The target is a WYL domain-containing protein from Methanosarcinaceae.

Target sequence: MSLEIIKQAITNRNIIRFYYDDKQRIVEPYLIGNTSTGKQSLRAYQIGGYSNSKIPAWKIFTVMNMYDVVLTDDSFSRRPDYNPNDRGMMSILYRVE

Starting antibody Fv, with its heavy chain (HC) and light chain (LC) each numbered sequentially: VH: QVQLVQSGAEVKKPGSSVKVSCKASGGSVSNLLISWVRQAPGQGLEWMGWIKKYYDMTNYAQKFQGRVIITADESSNTAYMELNSLKSEDTAVYYCAKANPERLGGSGRRRYGELDIWGQGTMVTVSS VL: DIVLTQTPLSLPVSLGDQASISCRSSQSLLYSDGNNYLHWYLQKPGQSPKLLIYKASNRASGVPDRFSGSGSGTDFTLKISRVEAEDLGVYFCSQNARYFLVTFGAGTKLELK

Folding the sequences together gives this model.
């Protein structure tokens, strides 16, 4: 369920809102891949919600730990600092083109 | 036509909290993106955060993270801004304002823009 | 954060003068839809800010044509062709080009000499 919403948001370049560690996150979703530990993860630019560090910033989220994912009607444009060949991922499954 | 009417002026002591209301008319608060902006006496405008109630989304300026809570109540058609742990530096006029939406072509893509409708402002004075 | 720098901070004028106010952004405000998300507000004494110009060059409803906005990317200008008494106050530029984050310039006070 969450994966299909995230894929749709990547395709259409829509902002998503979700919860992670019981805190709200608002992100631009860019890329789904597998990390070296085999966890399916989302590379996203966090623009709002809770963060332990300064935002806006690039973040990685384990897809399994994302809940209550909502596709919004708000859009984003591809950032110039986006790396479609994300070296933090051992494999890339889906991404903003 | 949307209108925003705010609650009256408040005088608060340091360390307390204030909750300012912003009642919408001419549209549902759930369909609006409501920003809160403050202005200290003789100073410029400072964005605090916004709410988009339809998606239960809030976003706060980093300066106010942890001190500000922005909410909205659909039944009263009212947005609220609560600022905690008040200091004398929080003395300001507090405004609510709505962002103007724009659709970017088909399939539900949207971009919010300018703050086109503003409330009248609420003076909050923090003094001992 | 995107920083907006307004110049001048104070602009003394005589009625009937032209006035020109600059807003410079630390980053481009041009979005992929071709619009610059830079807006101008006027705050008259004792009043709420009021939208004048949106997306760099579009006049808001009821704004006289003596007001015009121009610019793209990082450099923007608000011009008043003939200043009237009702134009006095503080002018703010504002941006929301970086989605959901809003910043304001420091303001330009338009005042009589």
């Amino acid at each position: 369920m969450s994966l299909e919403i995230i894929k749709q948001a990547i395709t259409n370049r829509n902002i998503i809102r979700f919860y992670y560690d019981d805190k709200q996150r608002i992100v631009e979703p860019y890329l789904i891949g597998n990390t070296s530990t085999g966890k399916q993860s989302l590379r996203a630019y966090q623009i709002g919600g809770y963060s332990n560090s300064k935002i806006p910033a690039w973040k990685i989220f384990t897809v399994m730990n994302m809940y209550d994912v909502v596709l919004t009607d708000d859009s984003f444009s591809r950032r110039p600092d986006y790396n479609p060949n994300d070296r933090g991922m051992m494999s890339i499954l889906y991404r903003v083109e | 036509q949307v209108q925003l009417v705010q609650s009256g002026a408040e005088v608060k002591k340091p360390g307390s909290s204030v909750k300012v209301s912003c009642k919408a008319s001419g549209g549902s608060v759930s369909n609006l993106l409501i920003s809160w902006v403050r202005q200290a006496p003789g100073q410029g405008l400072e964005w605090m955060g916004w709410i988009k109630k339809y998606y239960d989304m809030t976003n706060y300026a980093q300066k106010f993270q942890g001190r500000v809570i922005i909410t909205a109540d659909e039944s009263s058609n009212t947005a609220y801004m609560e600022l905690n742990s008040l200091k004398s530096e929080d003395t300001a006029v507090y405004y609510c304002a709505k962002a103007n939406p724009e659709r970017l072509g088909g399939s539900g893509r949207r971009r919010y823009g300018e703050l086109d409708i503003w409330g009248q402002g609420t003076m909050v004075t923090v003094s001992s | 954060d995107i920083v907006l720098t307004q110049t001048p901070l104070s602009l003394p004028v005589s009625l009937g003068d032209q006035a020109s106010i600059s807003c410079r952004s630390s980053q481009s405000l041009l979005y992929s839809d071709g619009n610059n998300y830079l807006h101008w507000y006027l705050q008259k004494p004792g009043q709420s800010p009021k939208l004048l110009i949106y997306k760099a060059s579009n006049r808001a409803s009821g704004v006289p044509d003596r007001f015009s906005g121009s610019g793209s990317g990082t450099d923007f200008t608000l011009k008043i062709s003939r200043v009237e008494a009702e134009d006095l106050g503080v002018y703010f530029c504002s941006q929301n080009a970086r989605y959901f984050l809003v910043t304001f310039g420091a303001g330009t006070k338009l005042e009589l000499k």

Everything said here about structures and binding comes from computed predictions, not from measurements.

What happens if the first trial changes LC arginine 98 to histidine? This CDR-L3 arginine lies near the target's Arg79, putting two positive charges close together. The modelled interaction stays about the same, and the starting design remains the baseline. Histidine makes no lasting contact with the target, and relieving the charge clash apparently counts for little on its own.

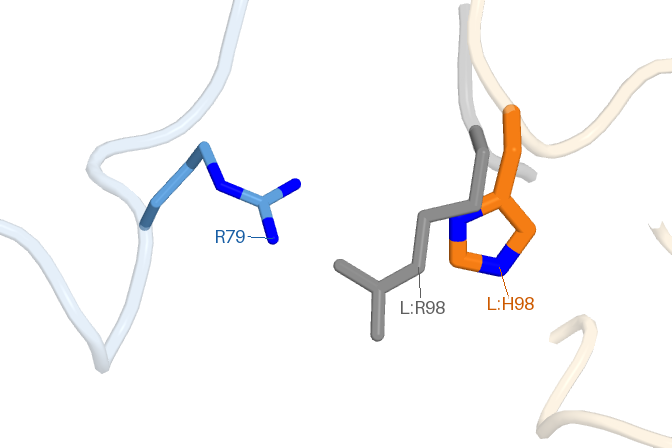
LC arginine 98 to histidine beside target Arg79, with the old side chain in gray, the new one in orange and the target in blue. Here and below, any dashes link polar atoms that lie close in one sampled model; the discussion ignores those that don't recur across predictions.

How does the design respond to HC tyrosine 55 to lysine? This CDR-H2 tyrosine rests against target Val70, Thr72 and Asp73, hydrogen bonds to both the side chain and backbone of Asp73, and bonds to Arg17 through its own backbone. The calculation strongly disfavors the substitution, and it is dropped. The binder can no longer be placed with confidence, so the new contacts are unknown. Lysine might seem a good partner for aspartate, but a flexible chain probably cannot replace a ring that packs and hydrogen bonds at once.

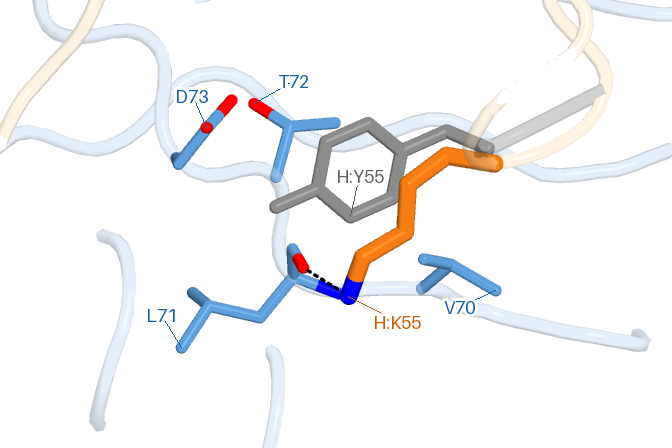
HC tyrosine 55 to lysine, with target Val70, Leu71, Thr72 and Asp73.

What about HC glycine 108 to aspartate, in CDR-H3? The glycine only grazes target Asn14 and Asp73. The modelled interaction is essentially unchanged, and the baseline stands. The aspartate finds no regular partner on the target, which may be why the added charge matters so little.

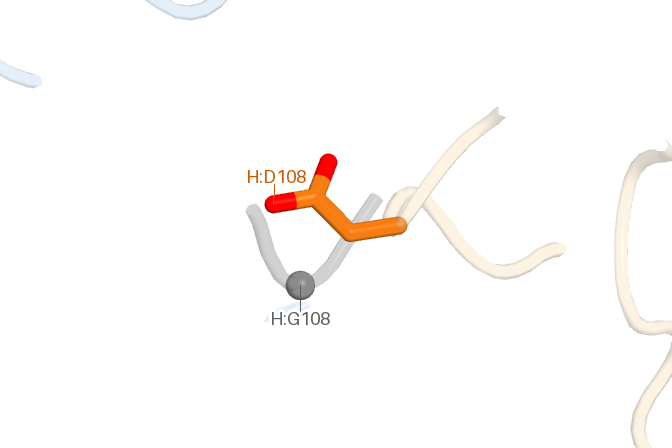
HC glycine 108 to aspartate, with the old binder overlaid on the new pose and no target residue near enough to draw.

What comes of combining HC lysine 52 to arginine with LC serine 32 to glycine, LC arginine 98 to histidine and LC valine 102 to leucine? HC Lys52, in CDR-H2, forms salt bridges with target Asp73 and Asp74. LC Ser32 brushes target Ser77, LC Arg98 sits near target Arg79, and LC Val102 has no consistent contact.

The modelled interaction gets stronger, and all four substitutions enter the baseline. HC Arg52 keeps both salt bridges, LC Gly32 and His98 only skim the target, and LC Leu102 stays clear of it. Arginine's broad charged group may suit the paired aspartates, and the charge clash is gone, but no single substitution can claim the gain.

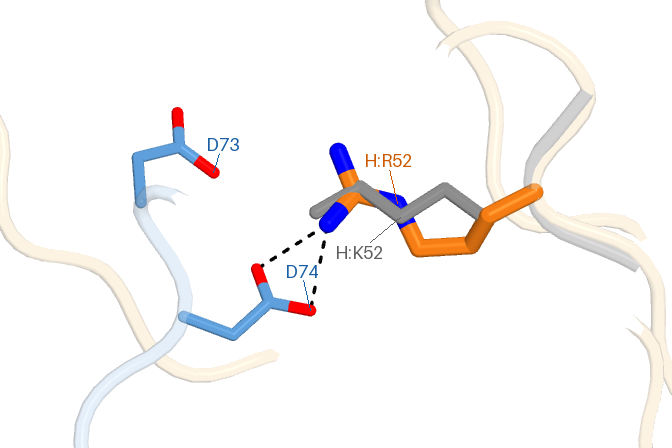
HC lysine 52 to arginine, with target Asp73 and Asp74.

How do HC methionine 57 to tryptophan and LC leucine 101 to tryptophan fare together? The CDR-H2 methionine lies against target Arg17, Ile26 and Thr72, while the CDR-L3 leucine lightly touches target Ile47 and Pro56. The modelled interaction gets much weaker, and neither substitution is kept. The prediction yields no reliable arrangement of the complex. A large rigid ring may not fit where a pliable methionine does, though either tryptophan could be responsible.

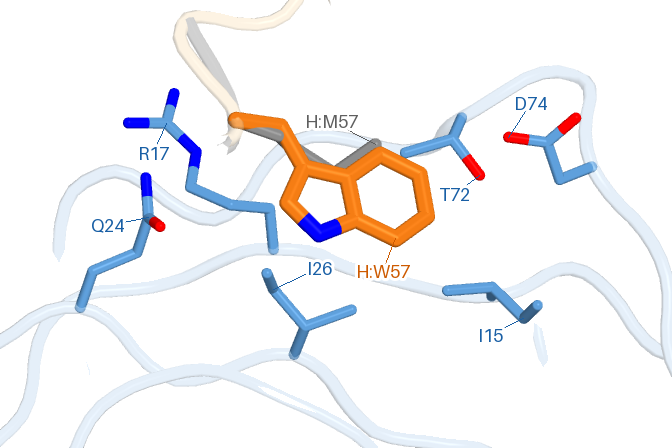
HC methionine 57 to tryptophan, with target Ile15, Arg17, Gln24, Ile26, Thr72 and Asp74.

What if HC glycine 108 to aspartate returns, now with LC alanine 97 to valine? The glycine grazes target Asp73, and the CDR-L3 alanine makes no regular contact. This pair is favored by the calculation and joins the baseline.

The new residues touch the target no more than the old ones do, but their surroundings shift. HC Trp50 now packs against target Ile26 and LC His98 hydrogen bonds to target Arg79, while HC Asn59 loses a bond to the backbone of target Ile47. The benefit may come from repositioned loops. Since the aspartate alone made no difference earlier, the valine or the changed background probably matters.

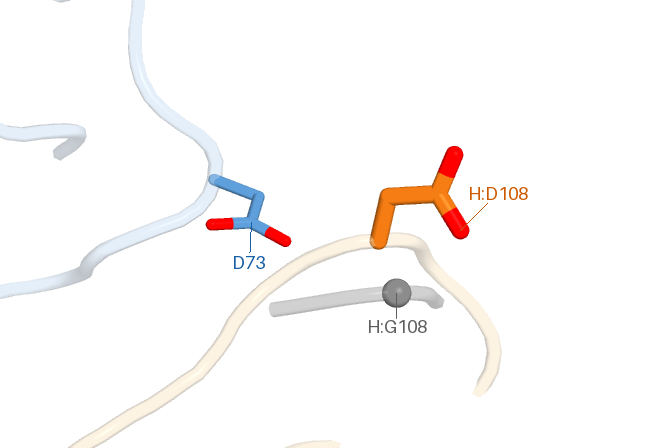
HC glycine 108 to aspartate, with target Asp73.

What follows from HC arginine 52 to leucine together with LC tyrosine 31 to glutamine? The arginine pairs with target Asp73 and Asp74. The CDR-L1 tyrosine lies against target Phe76 and Ser77 and hydrogen bonds to the Ser77 backbone. The calculation disfavors this trial by a wide margin, so the baseline holds.

HC Leu52 just reaches Asp74, LC Gln31 loses touch with the target, and HC Tyr55 stops packing against Asp73. Two holds on the same target loop vanish together, and the trial cannot say which loss costs more.

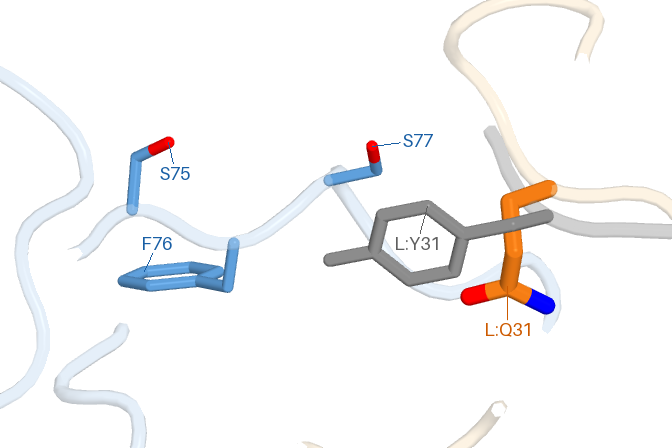
LC tyrosine 31 to glutamine, with target Ser75, Phe76 and Ser77.

Does it matter if two residues without steady target contacts change, HC tyrosine 54 to lysine in CDR-H2 and HC glutamate 114 to glycine in CDR-H3? It does: the modelled interaction gets stronger, and both are carried forward.

HC Lys54 forms a salt bridge with target Asp73, while HC Gly114 stays away from the target. HC Tyr112 also gains a hydrogen bond to target Asp74, and HC Asn59 recovers its bond to the target's Ile47 backbone. Adding a positive charge and removing a negative one plausibly suits this acidic loop, though the two effects are not separated.

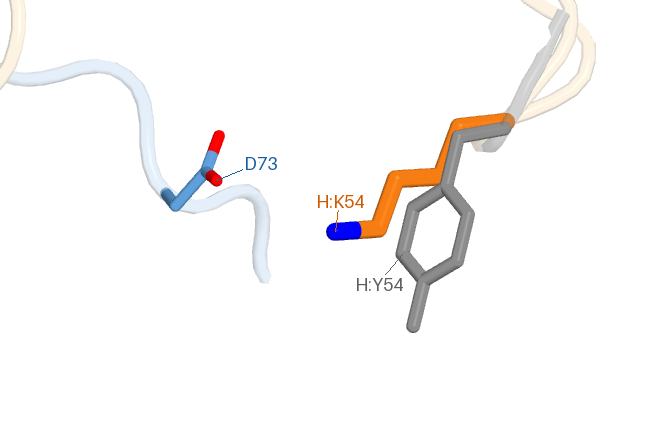
HC tyrosine 54 to lysine, with target Asp73.

What does HC glycine 113 to serine do, at another CDR-H3 position that has no regular contact with the target? The calculation favors it, and the serine becomes part of the baseline. It makes no steady contact either, and HC Asn59 again loses its bond to target Ile47, so contacts do not explain the gain. Serine is less flexible than glycine and might steady the loop beside HC Tyr112.

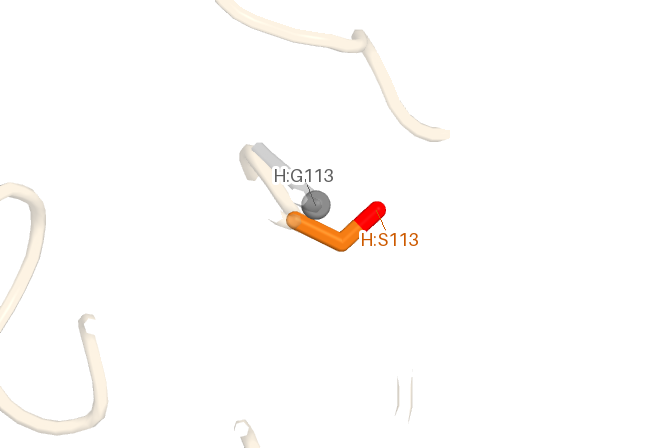
HC glycine 113 to serine, with no target residue near enough to draw.

Where does a trial of HC arginine 52 to asparagine, HC aspartate 108 to proline, HC serine 113 to glycine and LC histidine 98 to leucine lead? HC Arg52 bridges target Asp73 and Asp74, HC Asp108 grazes Asp73, and HC Ser113 is out of contact. LC His98 packs against target Pro56 and hydrogen bonds to target Arg79. The modelled interaction becomes far weaker, and the set is discarded.

HC Asn52, HC Pro108 and LC Leu98 make only glancing contacts, and HC Gly113 makes no steady ones. HC Arg111 gains a bond to the target's Ser75 backbone, but packing is lost between HC Tyr55 and target Asp73, HC Asn59 and target Gly48, and LC Leu101 and target Ile47. Undoing the favored serine probably contributes to what looks like a general loosening.

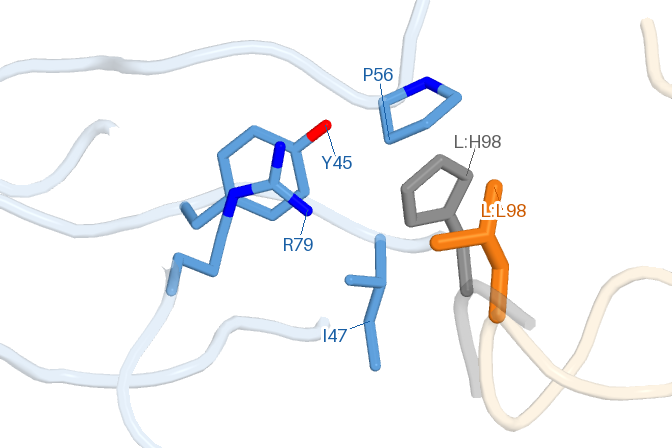
LC histidine 98 to leucine, with target Tyr45, Ile47, Pro56 and Arg79.

What happens with HC arginine 52 to alanine alone, at the position that bridges target Asp73 and Asp74? The modelled interaction hardly changes, and the baseline keeps its arginine. Alanine makes no steady contact and HC Tyr55 loses its packing on Asp73, but HC Arg110 picks up a salt bridge to Asp74. Other positive residues seem able to cover for the loss. The missing salt bridges are therefore unlikely to be the whole reason the leucine and asparagine trials fared poorly.

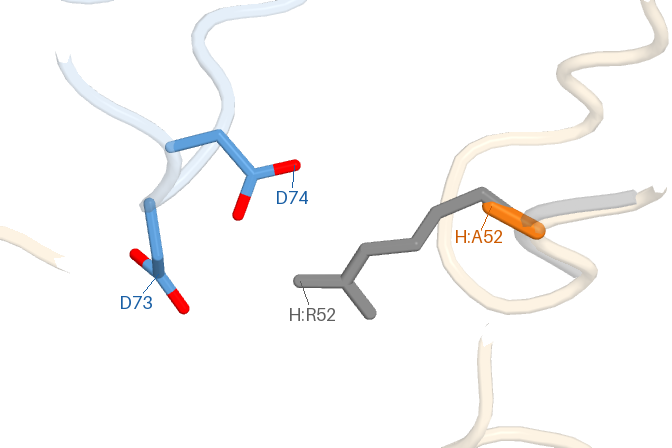
HC arginine 52 to alanine, with target Asp73 and Asp74.

And HC tyrosine 112 to threonine? This CDR-H3 tyrosine both packs against target Asp74 and hydrogen bonds to it. The substitution is disfavored by the calculation and is left behind. Threonine has a hydroxyl too, but seems too short to reach the target. HC Arg110 also loses its backbone hydrogen bond with target Asp73, suggesting that the ring helps hold the loop in position.

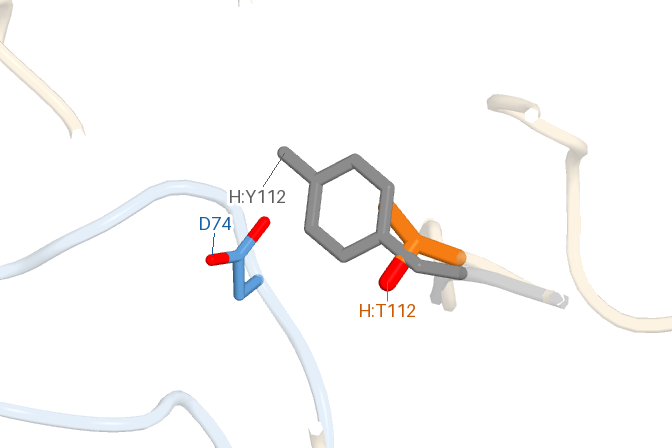
HC tyrosine 112 to threonine, with target Asp74.

How does the calculation treat HC arginine 110 to tyrosine, HC arginine 111 to phenylalanine, LC tyrosine 31 to phenylalanine and LC tyrosine 99 to methionine? In CDR-H3, Arg110 pairs its backbone with those of target Asp73 and Ser75 and forms a salt bridge to Asp73, while HC Arg111 brushes Ser75. LC Tyr31 packs and hydrogen bonds at target Ser77. LC Tyr99, in CDR-L3, lies against target Ile15, Ile47 and Asp74 and hydrogen bonds to Asp74. The modelled interaction gets weaker, and the baseline is retained.

HC Tyr110 preserves the backbone pairing without the salt bridge, and HC Phe111 still brushes Ser75. LC Phe31 packs along target Ser75 to Ser77 but has no hydroxyl to bond with, and LC Met99 gives up both Ile47 and the bond to Asp74. Neighboring contacts show gains and losses. Trading polar interactions for plain packing may be the cost, but it cannot be assigned to one position.

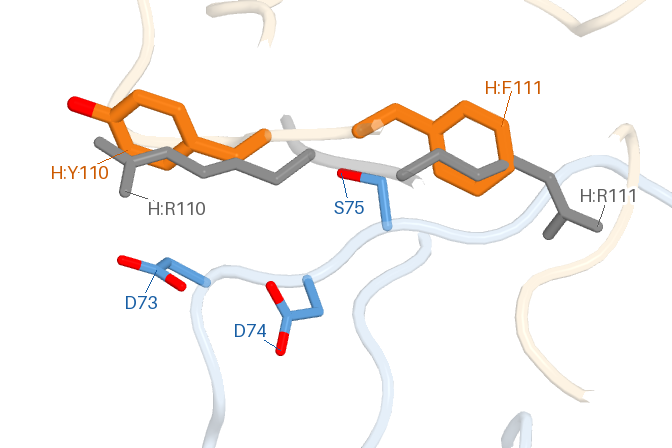
HC arginine 110 to tyrosine and HC arginine 111 to phenylalanine, with target Asp73, Asp74 and Ser75.

What if HC arginine 110 to tyrosine comes instead with HC arginine 109 to lysine? HC Arg110 has its backbone pairing and salt bridge, while HC Arg109 packs against target Ser75 and bonds to the backbone of Asn12, in a target helix. The calculation shows no real preference, and the baseline stays.

HC Lys109 reproduces the arginine's contacts, and HC Tyr110 keeps the backbone pairing while packing against Asp73. The main chain seems to matter more than the charge at HC position 110, which points toward the other substitutions in the previous trial.

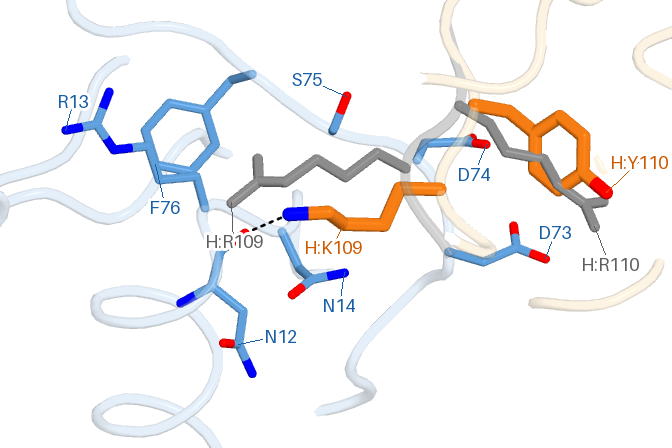
HC arginine 109 to lysine and HC arginine 110 to tyrosine, with target Asn12 to Asn14 and Asp73 to Phe76.

What is the effect of LC aspartate 33 to tyrosine, where the CDR-L1 aspartate just brushes target Ser77? The modelled interaction remains much as it was, and the substitution is not adopted. The ring makes no lasting contact, so this position probably lies too far toward the rim to matter.

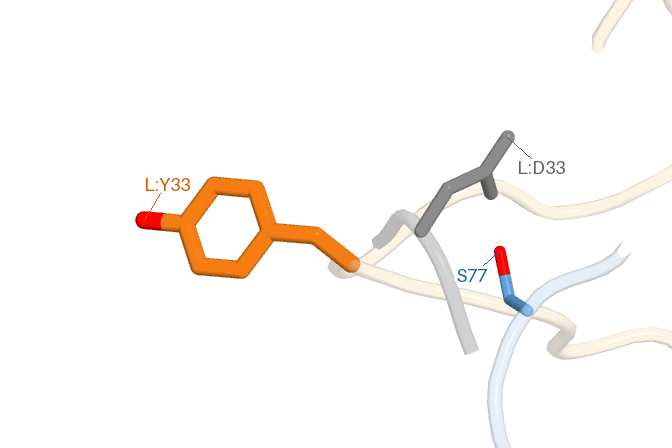
LC aspartate 33 to tyrosine, with target Ser77.

What results from HC arginine 52 to glutamate, HC tyrosine 55 to valine, HC arginine 110 to glutamate and LC tyrosine 99 to glutamine? All four original residues engage target Asp73 or Asp74, the arginines through salt bridges and the tyrosines through packing and hydrogen bonds. The combination is heavily disfavored by the calculation and is set aside. No trustworthy placement of the binder emerges. Likely causes are the negative charges introduced opposite an acidic loop and the loss of both rings, in unknown shares.

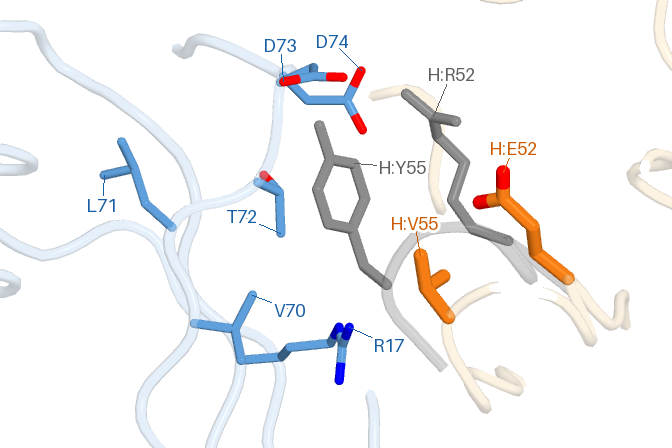
HC tyrosine 55 to valine and HC arginine 52 to glutamate, with target Arg17 and Val70 to Asp74.

How about HC tyrosine 112 to arginine with LC tyrosine 31 to tryptophan? The HC tyrosine packs and hydrogen bonds at target Asp74, and the LC tyrosine does likewise at target Ser77. The modelled interaction weakens, so both tyrosines stay.

HC Arg112 forms salt bridges with Asp73 and Asp74, and LC Trp31 packs against target Phe76, Ser77 and Arg79 while bonding to Ser77. HC Asn59 loses its packing on target Gly48. These largely attractive contacts do not explain the result. The aspartates may already have enough positive partners, or the larger ring may shift the fit.

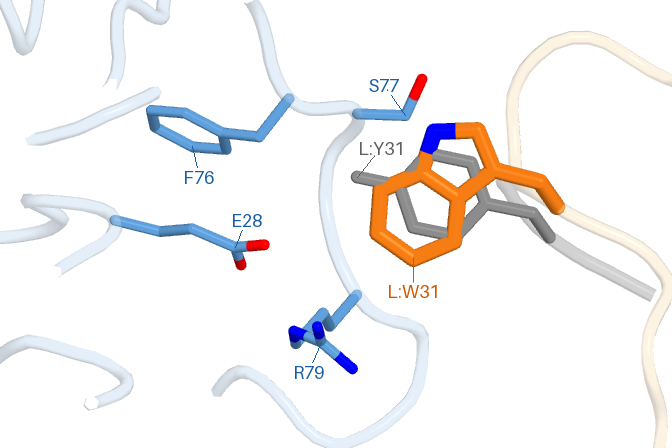
LC tyrosine 31 to tryptophan, with target Glu28, Phe76, Ser77 and Arg79.

What does a charge reversal do, with HC arginine 109 to glutamate? The arginine bonds to the target's Asn12 backbone and packs against target Ser75. The modelled interaction is about level with the baseline, which is kept. Glutamate loses the hydrogen bond but retains the packing. With lysine also tolerated here, charge seems unimportant at this position.

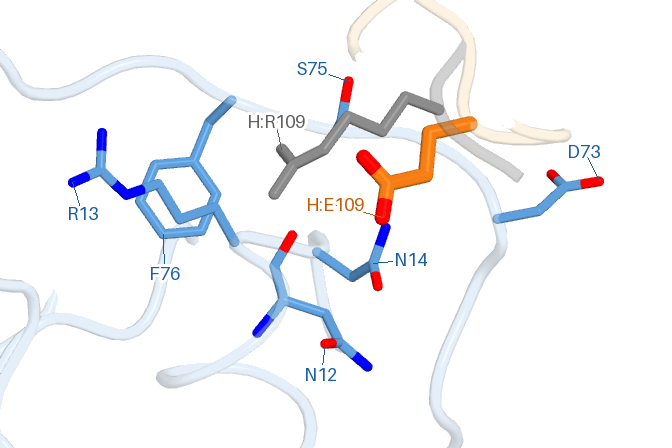
HC arginine 109 to glutamate, with target Asn12, Arg13, Asn14, Asp73, Ser75 and Phe76.

The best design overall is the baseline set by HC glycine 113 to serine. It carries HC Arg52, Lys54, Asp108, Ser113 and Gly114, along with LC Gly32, Val97, His98 and Leu102. Its modelled interaction is far stronger than that of the starting design, and its interface is predicted with confidence.

Final sequence: VH: QVQLVQSGAEVKKPGSSVKVSCKASGGSVSNLLISWVRQAPGQGLEWMGWIRKKYDMTNYAQKFQGRVIITADESSNTAYMELNSLKSEDTAVYYCAKANPERLGGSDRRRYSGLDIWGQGTMVTVSS VL: DIVLTQTPLSLPVSLGDQASISCRSSQSLLYGDGNNYLHWYLQKPGQSPKLLIYKASNRASGVPDRFSGSGSGTDFTLKISRVEAEDLGVYFCSQNVHYFLLTFGAGTKLELK

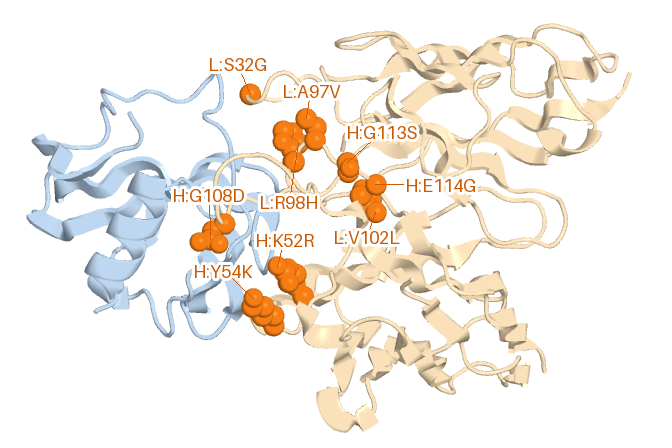
The whole final complex, with the target in pale blue, the binder in pale orange and the side chains that differ from the start as orange spheres.

What, then, does this target want from a binder? The predictions favor a close hold on its loop from Val70 to Arg79, centered on Asp73 and Asp74. Tyrosines that both pack and hydrogen bond suit this loop. Single substitutions support HC Tyr55 and Tyr112, while the case for LC Tyr31 and Tyr99 rests on combined trials. Positive side chains at HC 52, 54 and 110 meet the aspartates, although the charge at 52 or at 110 can be spared, and HC 110 seems to contribute mainly its backbone.

Beside the loop, the favored design covers the target's strands, with a flexible HC Met57 against Arg17 and Ile26, backbone bonds from HC Asp56 and Thr58 to Gln24, and LC Tyr99 and Leu101 against Ile47. It offers target Arg79 a hydrogen bond from LC His98 in place of a like charge. The calculation also prefers serine to glycine at HC 113, away from the contact surface, and is tolerant at HC 109 and LC 33. It argues against replacing the contact tyrosines, against tryptophans at HC 57 and LC 101 together, and probably against acidic side chains that directly face Asp73 and Asp74.